Substitutions in a nanobody against an alphaproteobacterial NAD-binding protein

A tryptophan in a helix is the landmark of the site studied here, on an NAD-binding protein from Alphaproteobacteria. Around it lie helical residues that mix hydrophobic and polar side chains with several arginines and lysines. The binder is a nanobody of 116 residues. All structures and effects on binding are a prediction model's estimates, and none has been measured.

Target sequence: MGQMVKVINNLMSVTALSIASEALVLATKAGLDPDILIEIVNSGSGSSNATMTKIPKFVLTRSFDFGFSIGLSAKDIRLCLEESDALGVPMIVGGAVRQLLTVAKSDLGADADLTEIIKPIEDWAGVTVAGGKARG

Starting nanobody: EVQLVESGGGLVQAGGSLRLFCAASGFTNGNQLSAWLRQAPGKRREWVALILDGGLTVYADSVKDRFTISRDNAKNTVSLQMNSLKPEDTAIYFCARETEDDELLWGQGTQVTVSS

This is the structural model for those sequences.
Amino acid sequence: MGQMVKVINNLMSVTALSIASEALVLATKAGLDPDILIEIVNSGSGSSNATMTKIPKFVLTRSFDFGFSIGLSAKDIRLCLEESDALGVPMIVGGAVRQLLTVAKSDLGADADLTEIIKPIEDWAGVTVAGGKARG
Amino acid sequence: EVQLVESGGGLVQAGGSLRLFCAASGFTNGNQLSAWLRQAPGKRREWVALILDGGLTVYADSVKDRFTISRDNAKNTVSLQMNSLKPEDTAIYFCARETEDDELLWGQGTQVTVSS
């Protein structure tokens, strides 16, 4: 039971990071300033732990030193989805996140920082998401 | 025991078309993440196209609207239709498929050369 709470939490956390990463790539492709976007999102209903902490601290700075690996996240998500299947709970959103982690792990390696999952999305779109400090 | 075998590569003039095929054997799972990647000389391997379990497709910006990934689960094959080929598309093309361990396995590759 305690392990199940952990893997559910980690699924929710990485899902928030994943969608925020896609949103930032979209916004950058559209010519919006990602610093401004995150500021606005964080004052509204789109806010999450990812937009409040991981994105500004590790993604917009391009430091990518959050300290949790893609490989460990992929393991937790796999465990969560295996349990959801066993209990008959379909996970459409969770399934997509698992596949993004598979892509990121293959592209970057299992030891890469979890916050680097934006990089394959950036590559597909042909943009790089950076805050004003990292751009300078 | 599991294998991916690419075919369909070759030499083609700029503006031409090729269709790549990837035959999978030894896989027992149904819907799985499948992809095409490529590696040009002196460059990193890059994603070309993906097809997810639900059929959603993702394309690199450089190939969007020119390439189409397709999957036939009954035949256990994935294909890549490549139209309007450019010299920049010259590379070894690899197919990849997710294993039951959430790893991507890929094949030996097939050479595509686009001459100007």

Numbering runs sequentially along each chain, without an antibody scheme. Every substitution is in the nanobody, and each step is compared with the parent sequence, the best design up to that point.

The first step changes Glu100 to Met in CDR3 and is expected to hurt. Glu100 hydrogen bonds through its backbone to target Arg78, but the variant cannot be placed with confidence. Methionine has the same backbone, so that contact does not explain the result.

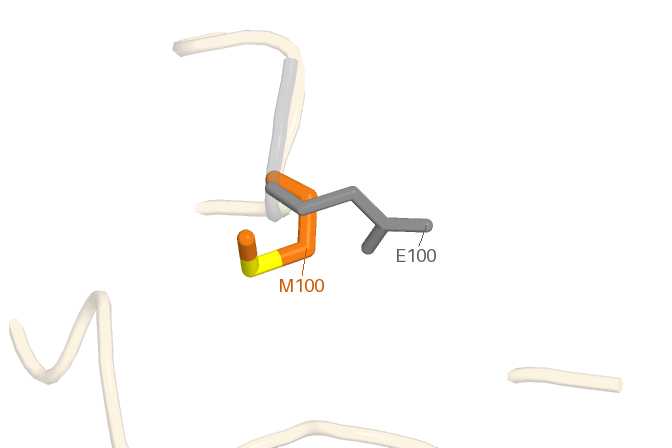
Glu100 to Met, with no target residue near enough to draw; close-ups show the old side chain in gray, the new in orange and target residues in blue. Here and below, any dashes link polar atoms that lie close in one sampled model; the text goes by what most predictions agree on, which may be fewer bonds.

Changing Asp53 to Asn in CDR2 makes binding less likely, by the model. The aspartate forms a salt bridge with target Arg98 and meets target Gln99 through packing and a backbone hydrogen bond. The variant has no reliable pose. Asparagine is similar in size but neutral, so the missing charge may matter.

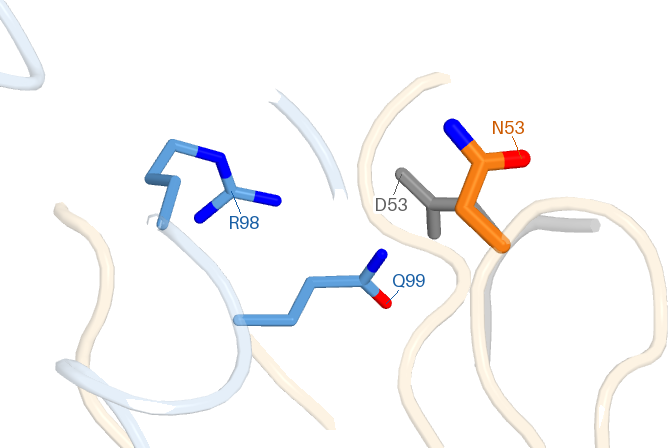
Asp53 to Asn, with target Arg98 and Gln99.

Leu50 to Ser, also in CDR2, is expected to hurt greatly. Leucine rests against target Trp124, whereas the serine variant finds no dependable placement. A small polar side chain probably leaves the tryptophan's ring poorly covered.

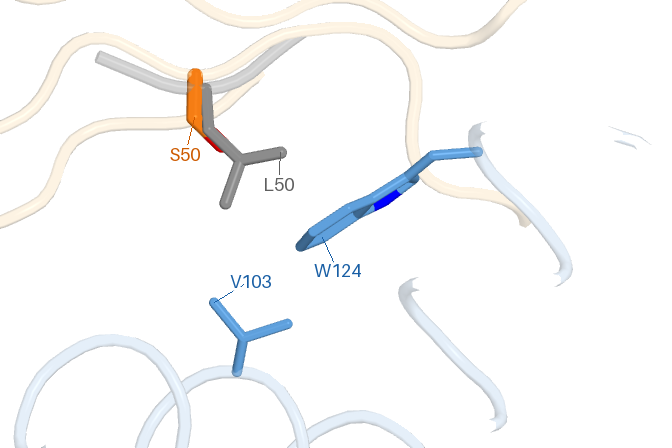
Leu50 to Ser, laid onto the parent's pose, with target Val103 and Trp124.

With Asp101 to Glu in CDR3, the design is about as likely to bind, by the model. The backbone hydrogen bond to target Arg78 survives, while the salt bridge to it disappears. That charge pair therefore seems dispensable here, and the parent sequence is retained.

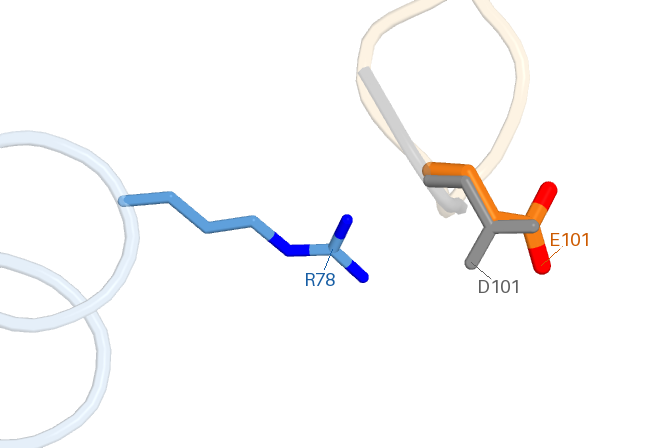
Asp101 to Glu, with target Arg78.

The next step, Glu98 to Trp in CDR3, is expected to hurt. The glutamate pairs with target Arg98, and both hydrogen bonds to and lies against target Thr102. Tryptophan brings bulk and no charge to this polar spot, and the pose becomes uncertain.

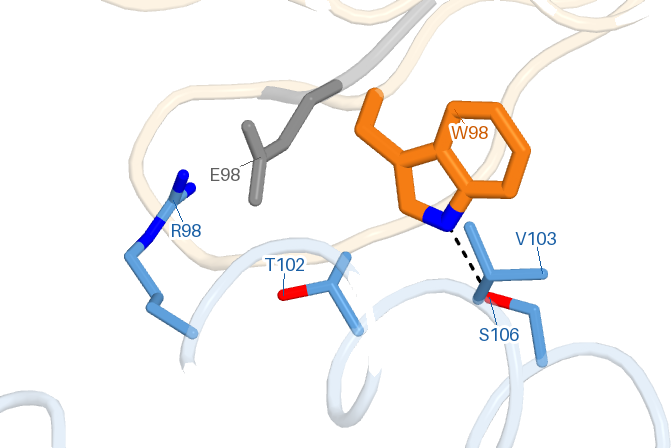
Glu98 to Trp, with target Arg98, Thr102, Val103 and Ser106.

Combining Leu52 to Ala in CDR2 with Asp101 to Leu and Leu104 to Met in CDR3 makes the design far less likely to bind, by the model. In the parent sequence, Leu52 touches target Gln99, Asp101 bonds to target Arg78, and Leu104 sits on target Thr102 and Ser106. No trustworthy pose remains, and the loss cannot be assigned to any one substitution.

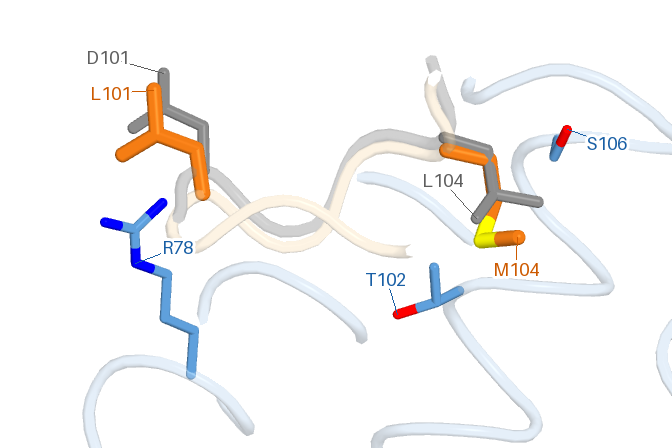
Leu104 to Met and Asp101 to Leu, with target Arg78, Thr102 and Ser106.

Glu98 to Arg is expected to hurt. It puts a positive charge where the glutamate pairs with target Arg98, and the model cannot settle on a placement. Taken with the tryptophan result, this suggests that the position needs a modestly sized acid able to accept a hydrogen bond from target Thr102.

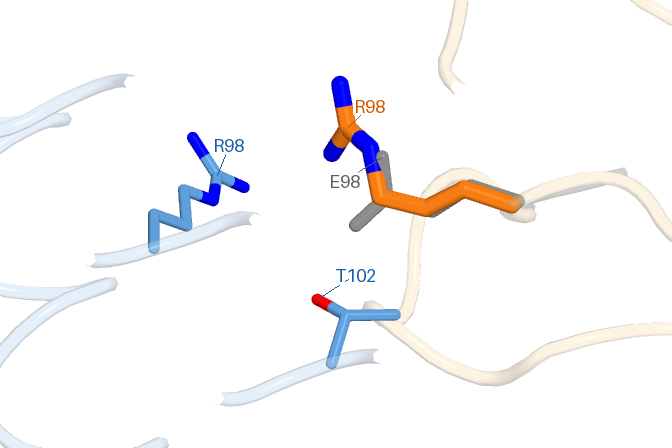
Glu98 to Arg, with target Arg98 and Thr102.

Leu52 to Phe makes the nanobody more likely to bind, by the model. Leucine contacts target Gln99, and the ring keeps that contact while also reaching target Val103. The added hydrophobic packing plausibly outweighs the loss of the backbone hydrogen bonds from Glu100 and Asp101 to target Arg78. This variant becomes the parent sequence.

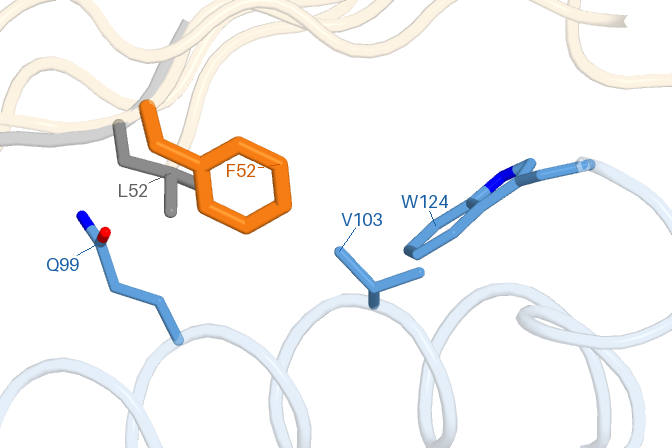
Leu52 to Phe, with target Gln99, Val103 and Trp124.

Asp102 to Asn in CDR3 is expected to help. Asparagine still leans on target Arg98 but gives up the aspartate's salt bridge to it and a backbone hydrogen bond to target Lys105. Meanwhile, Asp101 regains its backbone bond to target Arg78. The contacts do not fully explain the gain, although this acid-rich loop may sit better with less negative charge at this spot. The substitution is carried forward.

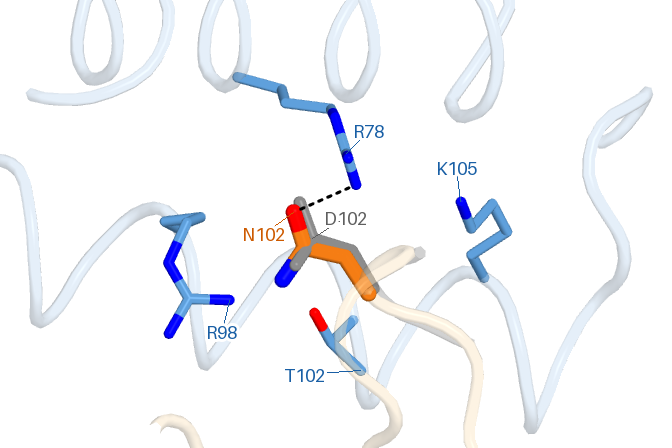
Asp102 to Asn, with target Arg78, Arg98, Thr102 and Lys105.

The following step makes Gln32 to His in CDR1 together with Gly54 to Asn and Tyr59 to Arg in CDR2, and the set is expected to help. His32 gains only a glancing contact with target Gln99, position 54 still has no persistent partner, and Arg59 grazes target Trp124 as the tyrosine did. Elsewhere, hydrogen bonds appear from the nanobody's Glu98 to target Gln99 and from its Asn102 to target Arg98. The benefit may thus be indirect, and no single substitution can be credited. All three enter the parent sequence.

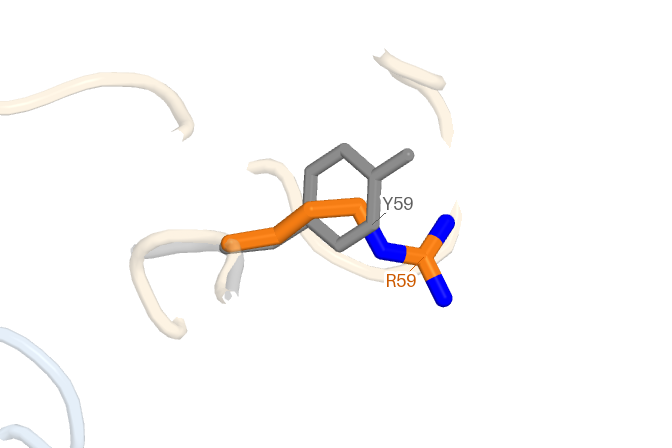
Tyr59 to Arg, with no target residue close enough to be drawn.

After Glu103 to Arg in CDR3, binding is less likely, by the model. The glutamate forms a salt bridge with target Lys105, whereas arginine finds no lasting contact, and Asp101 also loses its salt bridge to target Arg78. A positive side chain probably turns away from the like-charged lysine.

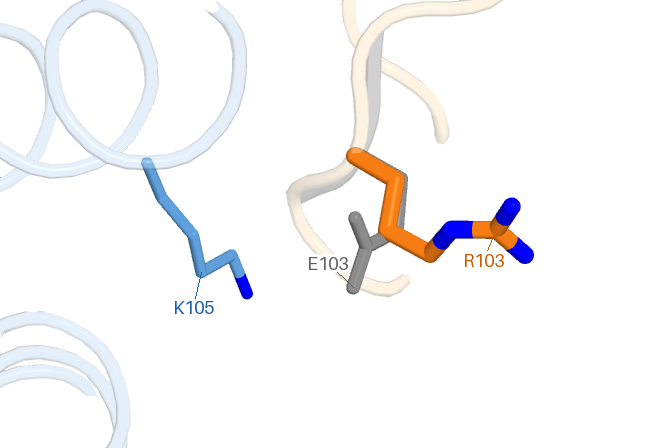
Glu103 to Arg, with target Lys105.

Asp53 to Leu is expected to hurt. The backbone hydrogen bond to target Gln99 persists, but packing against that residue is lost. Phe52 also leaves target Val103, and the recently gained hydrogen bonds of Glu98 and Asn102 vanish. Asp53 has no salt bridge in this parent sequence, so its advantage over both leucine and asparagine may lie partly in positioning its neighbors.

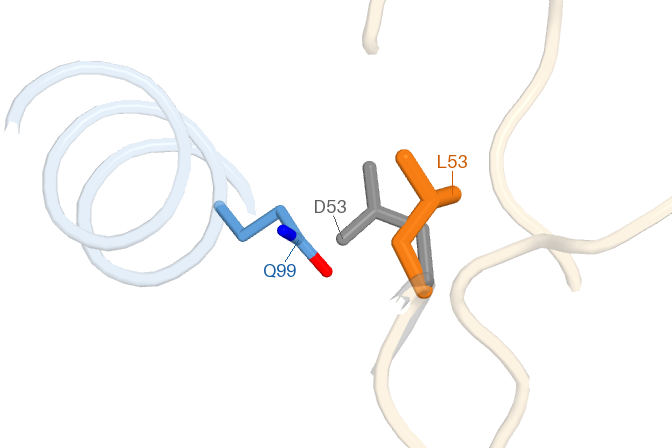
Asp53 to Leu, with target Gln99.

Leu33 to Trp in CDR1 leaves the design much less likely to bind, by the model. Leucine sits on target Thr102 and Val103. Tryptophan keeps both, extends to target Gln99 and Ser106, and hydrogen bonds to the threonine. However, framework Trp47 loses target Trp124, and the nanobody's Glu98 loses its bond to target Gln99 and its packing on target Thr102. The large ring appears to gain its contacts by crowding out others.

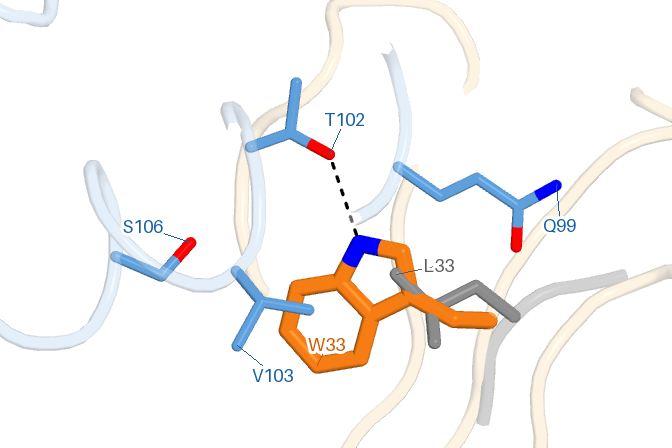
Leu33 to Trp, with target Gln99, Thr102, Val103 and Ser106.

A large setback is expected from Leu50 to Val. In this parent sequence, leucine spans target Val103 and Trp124, while valine reaches only the tryptophan. Phe52 also loses target Val103 and Asn102 its hydrogen bond to target Arg98, although Asp53 gains one to target Gln99. Since serine also fares badly, the position seems to need leucine's length as well as its hydrophobicity.

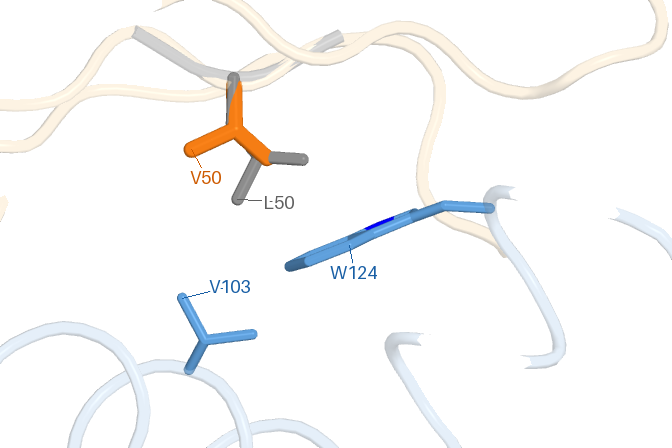
Leu50 to Val, with target Val103 and Trp124.

Asn102 to Lys is expected to make little difference. The hydrogen bond to target Arg98 gives way to packing along target Arg78 and Arg98, with like charges close at the latter, and Leu33 picks up target Gln99. These effects may cancel, and they support the view that the position needs no acid. The parent sequence keeps asparagine.

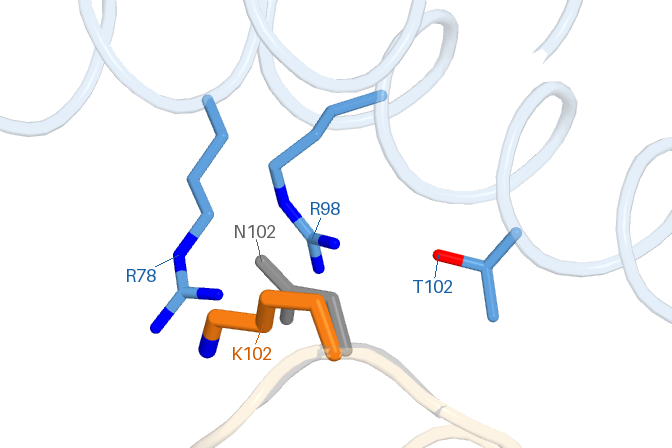
Asn102 to Lys, with target Arg78, Arg98 and Thr102.

Making Phe52 to Leu, Val58 to Phe in CDR2 and Asn102 to Asp together gives a design far less likely to bind, by the model. Leu52 falls short of target Val103, and Phe58 loses the valine's contact with target Trp124. Leu50 also loses target Val103, and Glu98 its bond to target Gln99. Salt bridges from Asp102 and Asp53 to target Arg98 return, along with hydrogen bonds to target Lys105 and Gln99, but apparently cannot compensate. Two of these substitutions reverse earlier gains, so the effect of Phe58 alone is unknown.

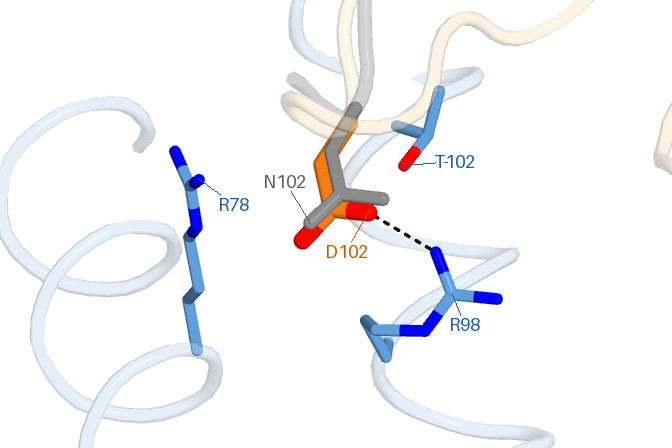
Asn102 to Asp, with target Arg78, Arg98 and Thr102.

The best design overall carries Gln32 to His, Leu52 to Phe, Gly54 to Asn, Tyr59 to Arg and Asp102 to Asn. By the model, it is far more likely to bind than the starting nanobody, and its interface is predicted with confidence.

Final nanobody: EVQLVESGGGLVQAGGSLRLFCAASGFTNGNHLSAWLRQAPGKRREWVALIFDNGLTVRADSVKDRFTISRDNAKNTVSLQMNSLKPEDTAIYFCARETEDNELLWGQGTQVTVSS

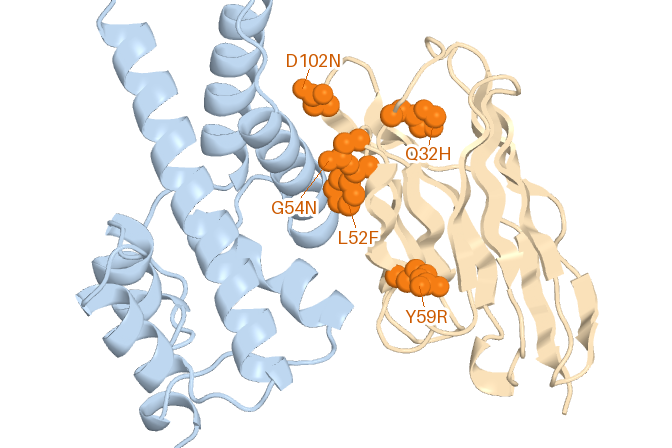
The whole final complex, with the target in pale blue, the nanobody in pale orange and side chains that differ from the start as orange spheres.

The predictions favor a closely fitted hydrophobic surface over target Thr102, Val103 and Trp124, with leucines at nanobody positions 33 and 50 and phenylalanine at 52. Trp47 and Val58 complete this surface, and framework Asp61 bonds to target Lys29 and the backbone of target Trp124, though none of these was varied alone. At the polar edge, the predictions favor the nanobody's Asp53 beside target Gln99, its Glu98 facing target Arg98 and its Glu103 facing target Lys105, with Glu100 retained. Position 101 accepts either acid, while 102 does better with asparagine than aspartate and tolerates lysine. The changes to avoid, by the model, are shortening position 50, adding tryptophan's bulk at 33 or 98, replacing the acid at 53, and reversing the charge at 98 or 103.